# Reshaping a minibinder for a phosphatase-like domain

Our target comes from Pseudomonadota and is annotated as a beta-lactamase hydrolase-like protein phosphatase-like domain-containing protein. We may be looking at just one domain of it.

Target sequence: MQNILYLCILITIIPYERRSMQLYWLSDNIGVCDQISPEDVLELSSCGVKSIICNRPDRESGPDQPDADSIGQASKKLGIEFAFHPVESNFQTEQDASEMAKYLCKLPKPIIAYCRSGGRSTALIGLAEQLQFINLQELE

Starting minibinder, 93 residues: QYEVEIRIDAKIDGKDYEITERERLDVSRKDLRSAVKAAAEEILRRVRAALPPGSTFEIDGAMVFVYPPGSDEPNQLLTILFDPKGRILSVAQ

Predicted starting complex, target first:
């Protein structure tokens, strides 16, 4: 108990709360964000996004998690390509990174990849680059 | 010299948490990745040490935001790669 309070003073540990879409660009053409809603796809379209990759398995969190299909349908209505590449949260494999690299190379840019918080998508892209499946600065 | 925010996303006993620490790292650019790795390892050590026996701790992923001096907006993002046991393998990008 006391160690937890000390950690809260020095290291912030809070329950995850859904917030406004948080978009972070890893390069000019590849970005990541936290869980999006079908309504957020319109905002991404307005920013010029051409493709979305979902790295989050369906039903990973309670009933408030939009299904990947609902995001895909919203994307299709706006002419945005959609790929469903779910990856488990605790570890990304070389095969996961290889499959991600195929999407990153083939899909029209700019691409946004999302998961729950963006961290898993970021790690997956980083692994793909570390394994030399992609060069992030050269994807066009 | 560098101001970084290390954010680790994890499930603790089945619930989602965001674990964050903001740090000032007085290192050169070439040493930034190793300094971030060491800082993230210390965060994980402290969090694991504070959990009750039998608690589960599963890492979802991590993001490292690098901030210019005096800015509220990051200008660089680093990633942390983990092994299957949740140990940090490397810091990339």
């Amino acid at each position: 108990m006391q160690n937890i309070l000390y950690l809260c003073i020095l290291i912030t540990i809070i329950p995850y709360e859904r917030r406004s879409m948080q978009l972070y660009w890893l390069s000019d053409n590849i970005g990541v964000c936290d869980q999006i809603s079908p309504e957020d796809v319109l905002e991404l379209s307005s920013c010029g996004v051409k493709s979305i990759i979902c790295n989050r398995p369906d039903r990973e969190s309670g009933p408030d998690q939009p299904d990947a299909d609902s995001i895909g349908q919203a994307s299709k209505k706006l002419g945005i390509e959609f790929a469903f590449h779910p990856v488990e949260s605790n570890f990304q494999t070389e095969q996961d990174a290889s499959e991600m690299a195929k999407y990153l190379c083939k899909l029209p840019k700019p691409i946004i990849a999302y998961c729950r918080s963006g961290g898993r998508s970021t790690a997956l892209i980083g692994l793909a680059e570390q394994l030399q499946f992609i060069n992030l600065q050269e994807l066009e | 010299q560098y101001e970084v925010e290390i954010r680790i996303d994890a499930k603790i006993d089945g619930k989602d948490y965001e674990i964050t620490e903001r740090e000032r790292l007085d290192v050169s650019r070439k040493d930034l990745r190793s300094a971030v790795k060491a800082a993230a390892e210390e965060i994980l050590r402290r969090v694991r040490a504070a959990l009750p026996p039998g608690s589960t701790f599963e890492i979802d992923g991590a993001m490292v935001f690098v901030y210019p001096p005096g800015s509220d907006e990051p200008n660089q993002l680093l990633t942390i790669l983990f092994d299957p046991k949740g140990r940090i393998l490397s810091v990339a990008q």

The site takes in a largely hydrophobic stretch of the target from L7 to Y16, a strand bearing Y24, loops around S89 and R116, and a helix running from G119 through Q130. Every structure and outcome you will meet is computed from modelled interfaces, not measured.

## 1. Q93N

We begin with Q93N, at the binder's tail. The starting design, our first running best, has no reliable placement on the target, so I can give Q93 no contacts. Predicted binding after Q93N is on par with that of the running best. The shorter amide leaves the placement unresolved, and we set it aside.

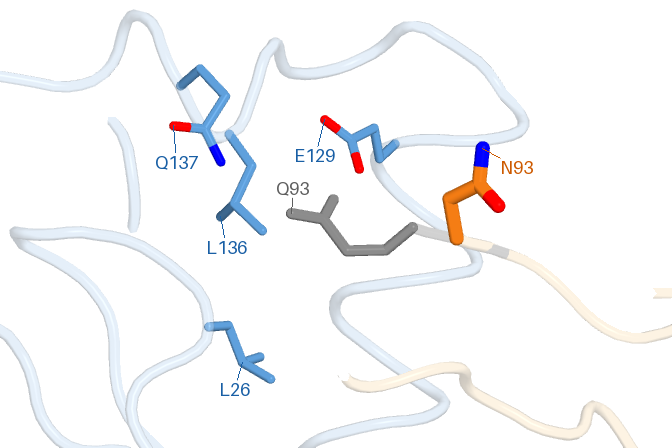
Q93N near target L26, E129, L136 and Q137, with the old side chain gray, the new one orange and target residues blue. The close-ups each come from a single predicted structure, whose polar contacts are dashed; the text counts only contacts that most of the models share.

## 2. T20S

T20S removes a methyl group in the binder's second strand, again with no known contacts beforehand. If I had to sum up the prediction in a word, it'd be neutral. S20 now makes a backbone hydrogen bond with target T12, but that apparently isn't enough, and the running best stands.

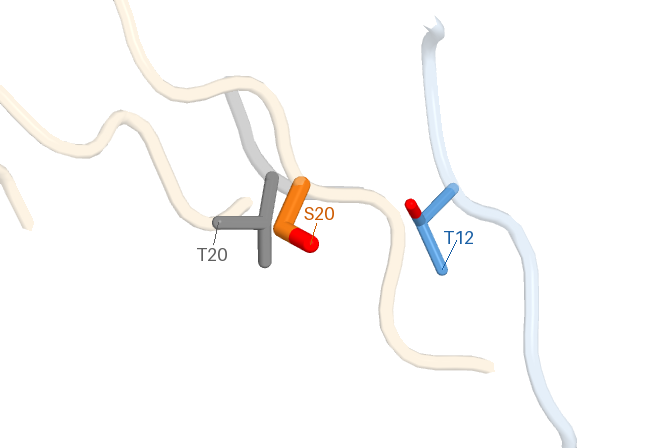
T20S beside target T12.

## 3. T20S, G61S and Q93N

Now both replacements join G61S in the third strand, still on the unplaced starting design. Provided all three are present, the binder's hold is predicted to tighten, and this becomes the running best.

S20 pairs backbones with target T12, S61 rests against G119, and N93 grazes G126 and E129. Serine might fill space beside the target's glycine or steady the binder's strand, but G61S is never tested alone, so the credit belongs to the combination.

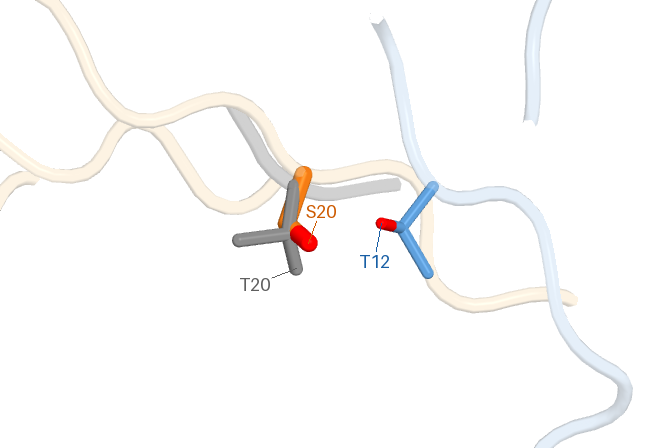
T20S, one of the three replacements, with target T12.

## 4. I12V, I59K and S61A

Here we have I12V, I59K and S61A. Binder I12 brushes target I13, I59 brushes N90, and S61 sits against G119. This variant is predicted to bind far less avidly than the running best. It has no dependable placement, so we have no contacts to help separate the three effects.

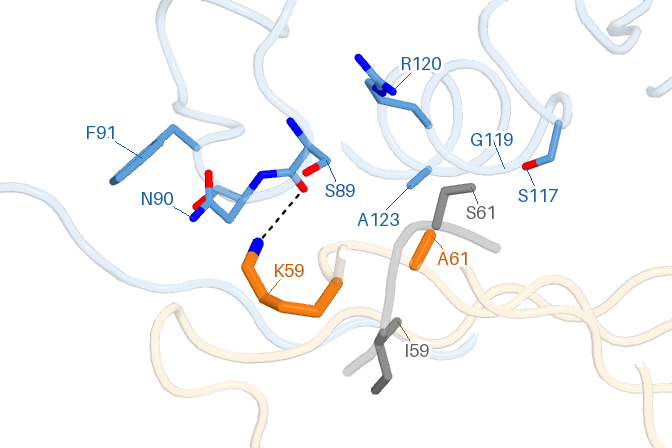
I59K and S61A near target residues including N90, S117 and G119.

## 5. E21Q

Binder E21, in the second strand, lies against target I11. With E21Q applied, predicted binding is maintained. Q21 touches both L10 and I11, while binder S90 loses its hydrogen bond to target Q130. The charge seems dispensable, but we keep E21.

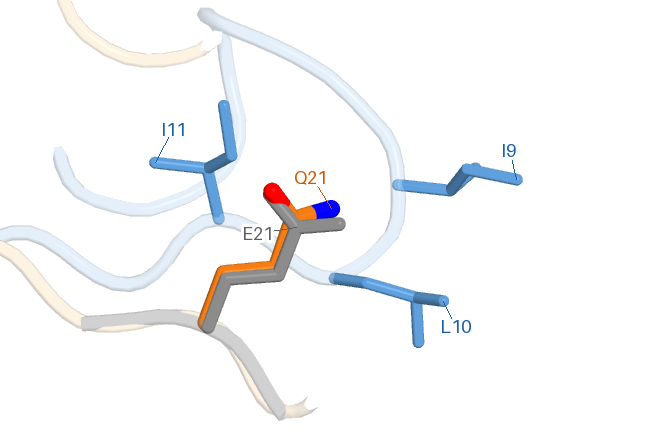
E21Q with target I9, L10 and I11.

## 6. R46E

R46E reverses a charge on the binder's first helix, where arginine meets target I11. Computed binding after R46E is better than that of the running best, so we carry it forward. Glutamate meets the same I11, leaving the gain unexplained by contacts.

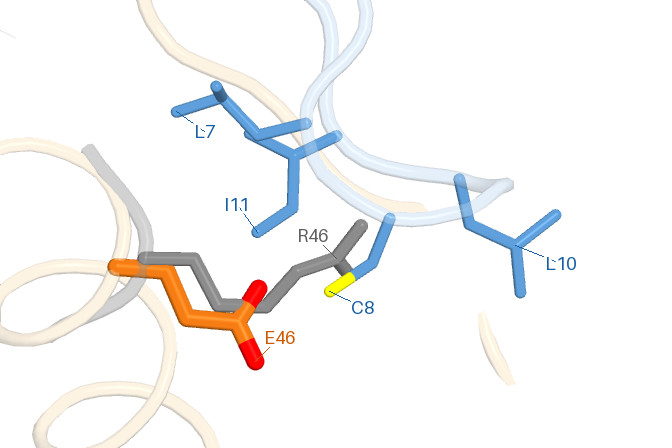
R46E with target L7, C8, L10 and I11.

## 7. R7W

R7W replaces a first-strand arginine that sits near another positive charge, target R19. In a word, the prediction is worse.

W7 finds no steady partner. Binder D9 gains a salt bridge to target R116 and E18 gains contact with Y16, but D60 loses its backbone hydrogen bond to N90. Perhaps the rearrangement costs more than relieving the repulsion earns.

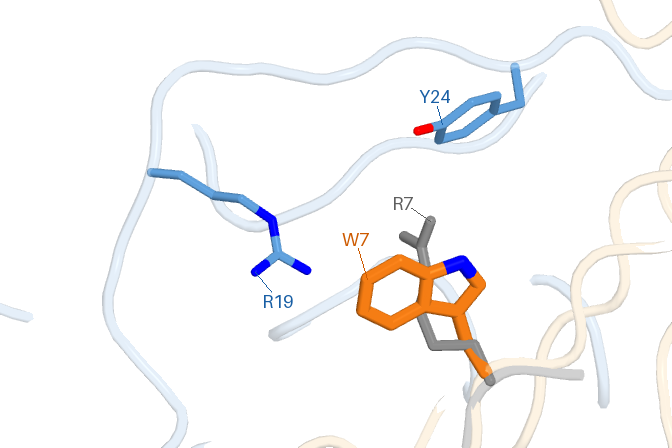
R7W with target R19 and Y24.

## 8. E18W

Binder E18, in the second strand, pairs backbones with target I14 and forms a salt bridge with R19. With E18W present, we expect the hold to loosen. Tryptophan keeps the backbone bond and lies against I14 and Y16, but this packing probably cannot repay the lost charge pair.

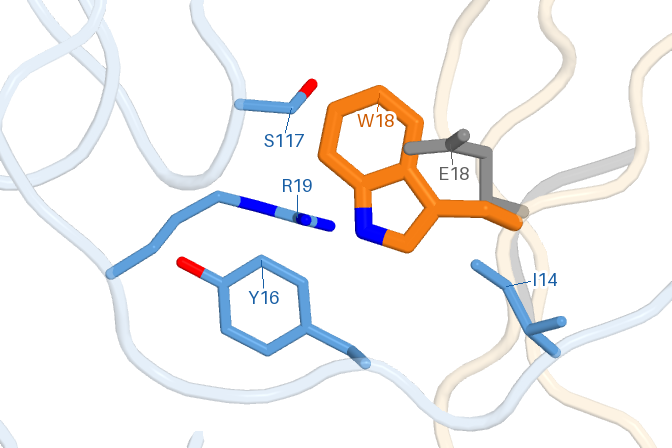
E18W with target I14, Y16, R19 and S117.

## 9. S20Q, I43T and F65Y

Take S20Q, I43T and F65Y together. Binder S20 bonds to target T12 through both backbone and side chain, helical I43 touches I11, and third-strand F65 touches Y24. This variant is expected to bind far less avidly than the running best. Its placement becomes uncertain. A polar threonine against I11 could be costly, but any of the replacements might be responsible.

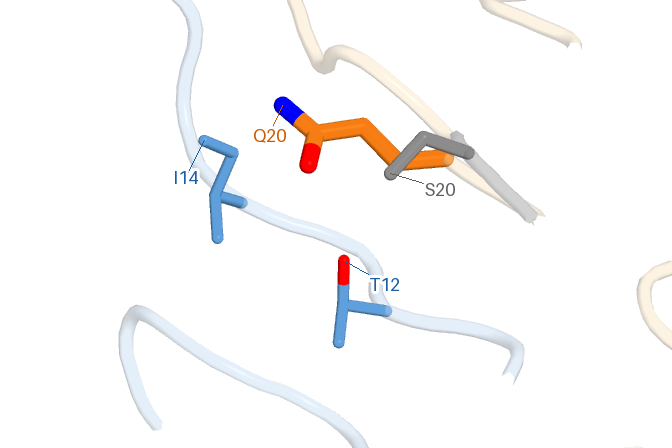
S20Q with target T12 and I14.

## 10. I19L, S20T and A50F

Binder I19 contacts target I13, its neighbor S20 bonds to T12, and helical A50 meets L7. With I19L, S20T and A50F applied, modelled binding is reduced.

Each keeps its partner, but T20 retains only the backbone bond, and binder V47 loses touch with target I13. The bulkier side chains may disturb a close fit, though we cannot single one out.

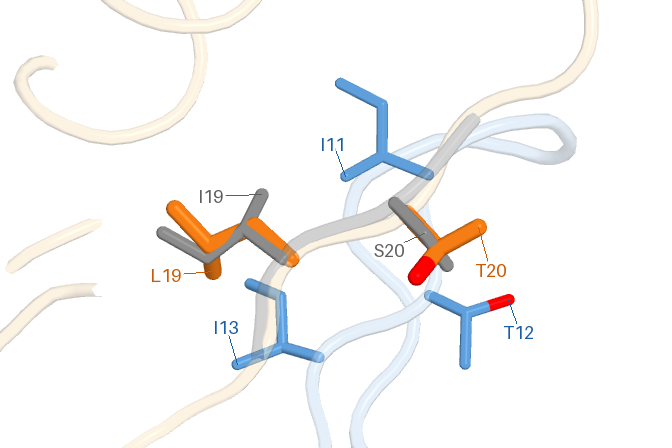
S20T and I19L with target I11, T12 and I13.

## 11. E46Y

E46Y puts an aromatic ring where the binder's helical glutamate touches target I11. Predicted binding after E46Y is worse than that of the running best. Tyrosine reaches L7 as well as I11, so notice that more contact need not help. Why glutamate does better remains unclear.

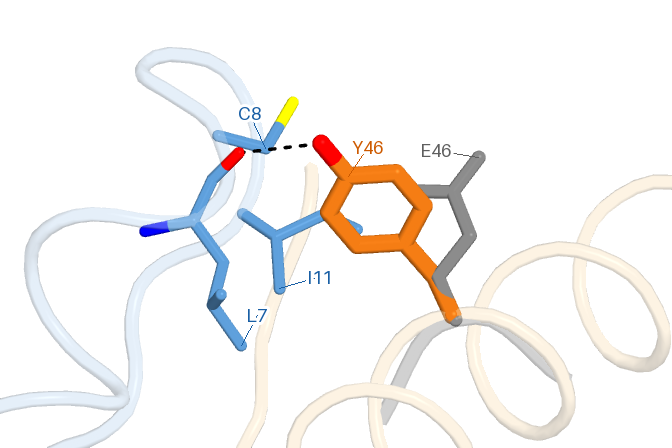
E46Y with target L7, C8 and I11.

## 12. D16V

D16V changes a second-strand aspartate that pairs backbones with target Y16 and leans on R116, forming a salt bridge. My one word for this prediction is better, and we have a new running best.

V16 keeps the backbone bond and nestles against Y16, while binder D9 takes over the bridge to R116. Valine favors strands and suits an aromatic neighbor, so the likely benefit is nonpolar packing with the target's arginine still paired.

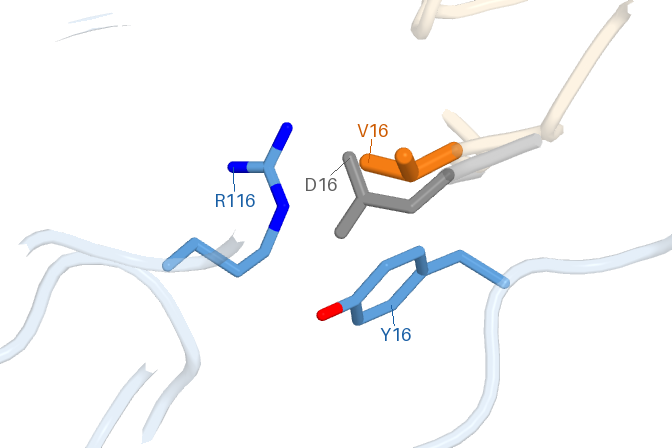
D16V with target Y16 and R116.

## 13. E18T, D60E and M63V

Consider E18T, D60E and M63V. Binder E18 engages target I14 and R19. In the third strand, D60 hydrogen-bonds to S89 and bridges to R116, while M63 touches Y24, G118 and G119. With all three replacements present, the predicted hold loosens greatly.

No reliable placement survives. Removing one charge, shifting another and shortening a packing side chain could each contribute.

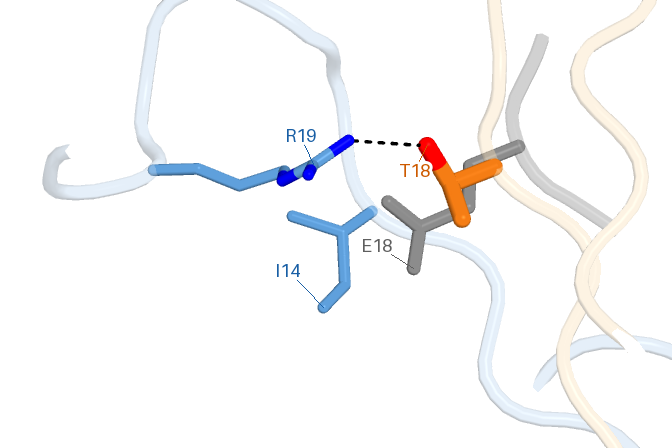
E18T with target I14 and R19.

## 14. I80A

Binder I80, in the fourth strand, only skims target A123. The I80A variant is predicted to bind much less avidly than the running best.

Alanine still skims A123, and binder D60 and S61 gain contacts with the target's loops. However, binder L77, S90 and A92 lose theirs with Y24, Q130 and G126, respectively. I suspect isoleucine supports the binder's own fold, positioning those residues.

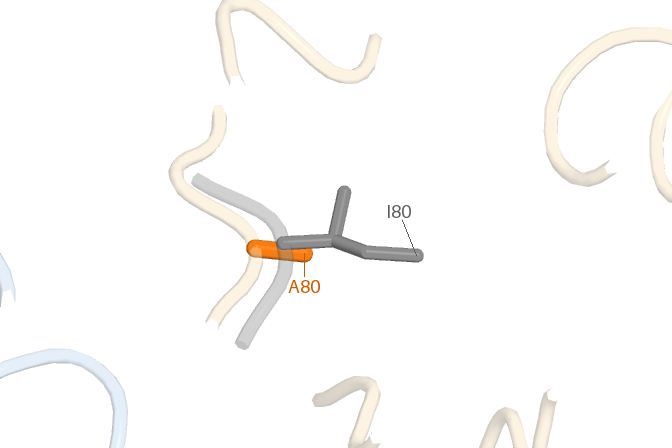
I80A, with no target residue near enough to draw.

## 15. L78H

In the same strand, binder L78 makes only glancing contact with target T122. With L78H applied, computed binding is enhanced, and we keep it.

Histidine's contact is just as faint. Elsewhere, binder K11 gains a hydrogen bond to target S89, D60 settles against S89 too, and L81 moves from A123 to Q130. The benefit is probably indirect, through a shift in how the sheet sits.

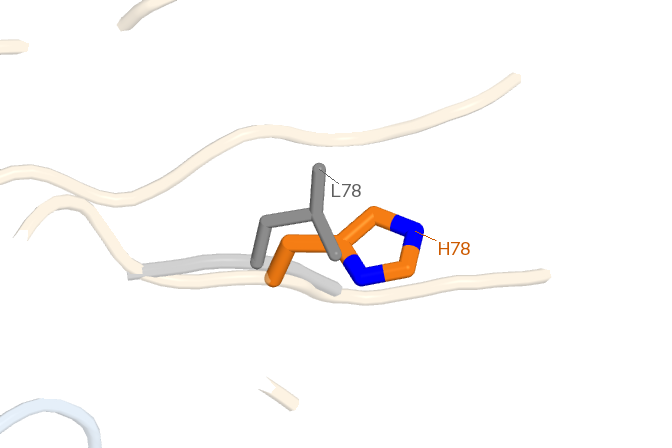
L78H, with no target residue within drawing range.

## 16. S20T, E46R and N93Q

S20T, E46R and N93Q restore three starting residues. Binder S20 bonds to target T12, E46 touches I11, and N93 lightly brushes L26, L136 and the helix around G126. Predicted binding after these replacements is worse than that of the running best.

T20 keeps only its backbone bond, R46 still meets I11, Q93 brushes just G126 and E129, and binder L81 returns from Q130 to A123. This fits the earlier preference for E46, without isolating it.

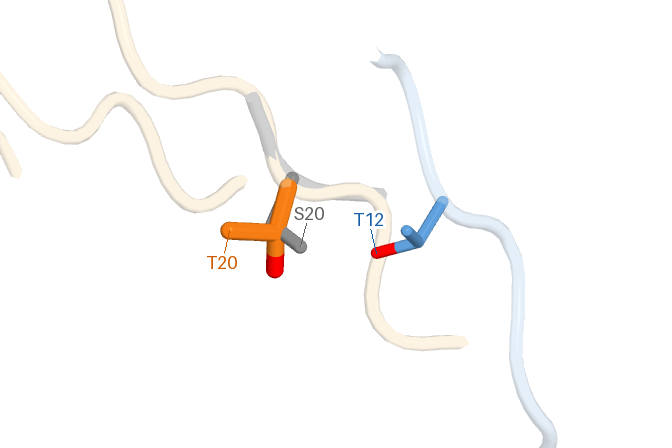
S20T beside target T12.

## What this target wants

The overall best is variant 15, carrying D16V, T20S, R46E, G61S, L78H and Q93N. Its predicted binding is far better than the starting design's, and its interface is modelled with confidence.

Final sequence: QYEVEIRIDAKIDGKVYEISERERLDVSRKDLRSAVKAAAEEILREVRAALPPGSTFEIDSAMVFVYPPGSDEPNQLHTILFDPKGRILSVAN

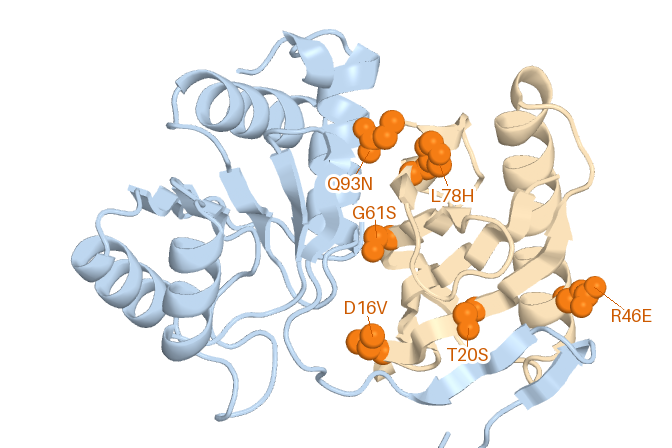
The final complex, with the target pale blue, the binder pale orange and side chains that differ from the start as orange spheres.

The predictions favor a binder whose second strand pairs with the target's backbone through positions 16, 18 and 20. They prefer valine at 16 against target Y16, glutamate at 18 opposite R19, and probably serine at 20 for its extra bond to T12. Alongside, nonpolar binder I19, I43, V47 and A50 cover target L7, I11 and I13, while glutamate beats arginine and tyrosine at 46.

Across the sheet, the favored design pairs acidic D9 and D60 with target R116, sets small S61 and flexible M63 against G119, and brings hydrophobic F65 and L77 to Y24, though none of these is tested alone. Binder H78 and I80 appear to help indirectly.

The predictions argue against tryptophan at binder positions 7 or 18, against trading the salt bridge with target R19 for bulk, and against trimming binder I80 just because it hardly meets the target.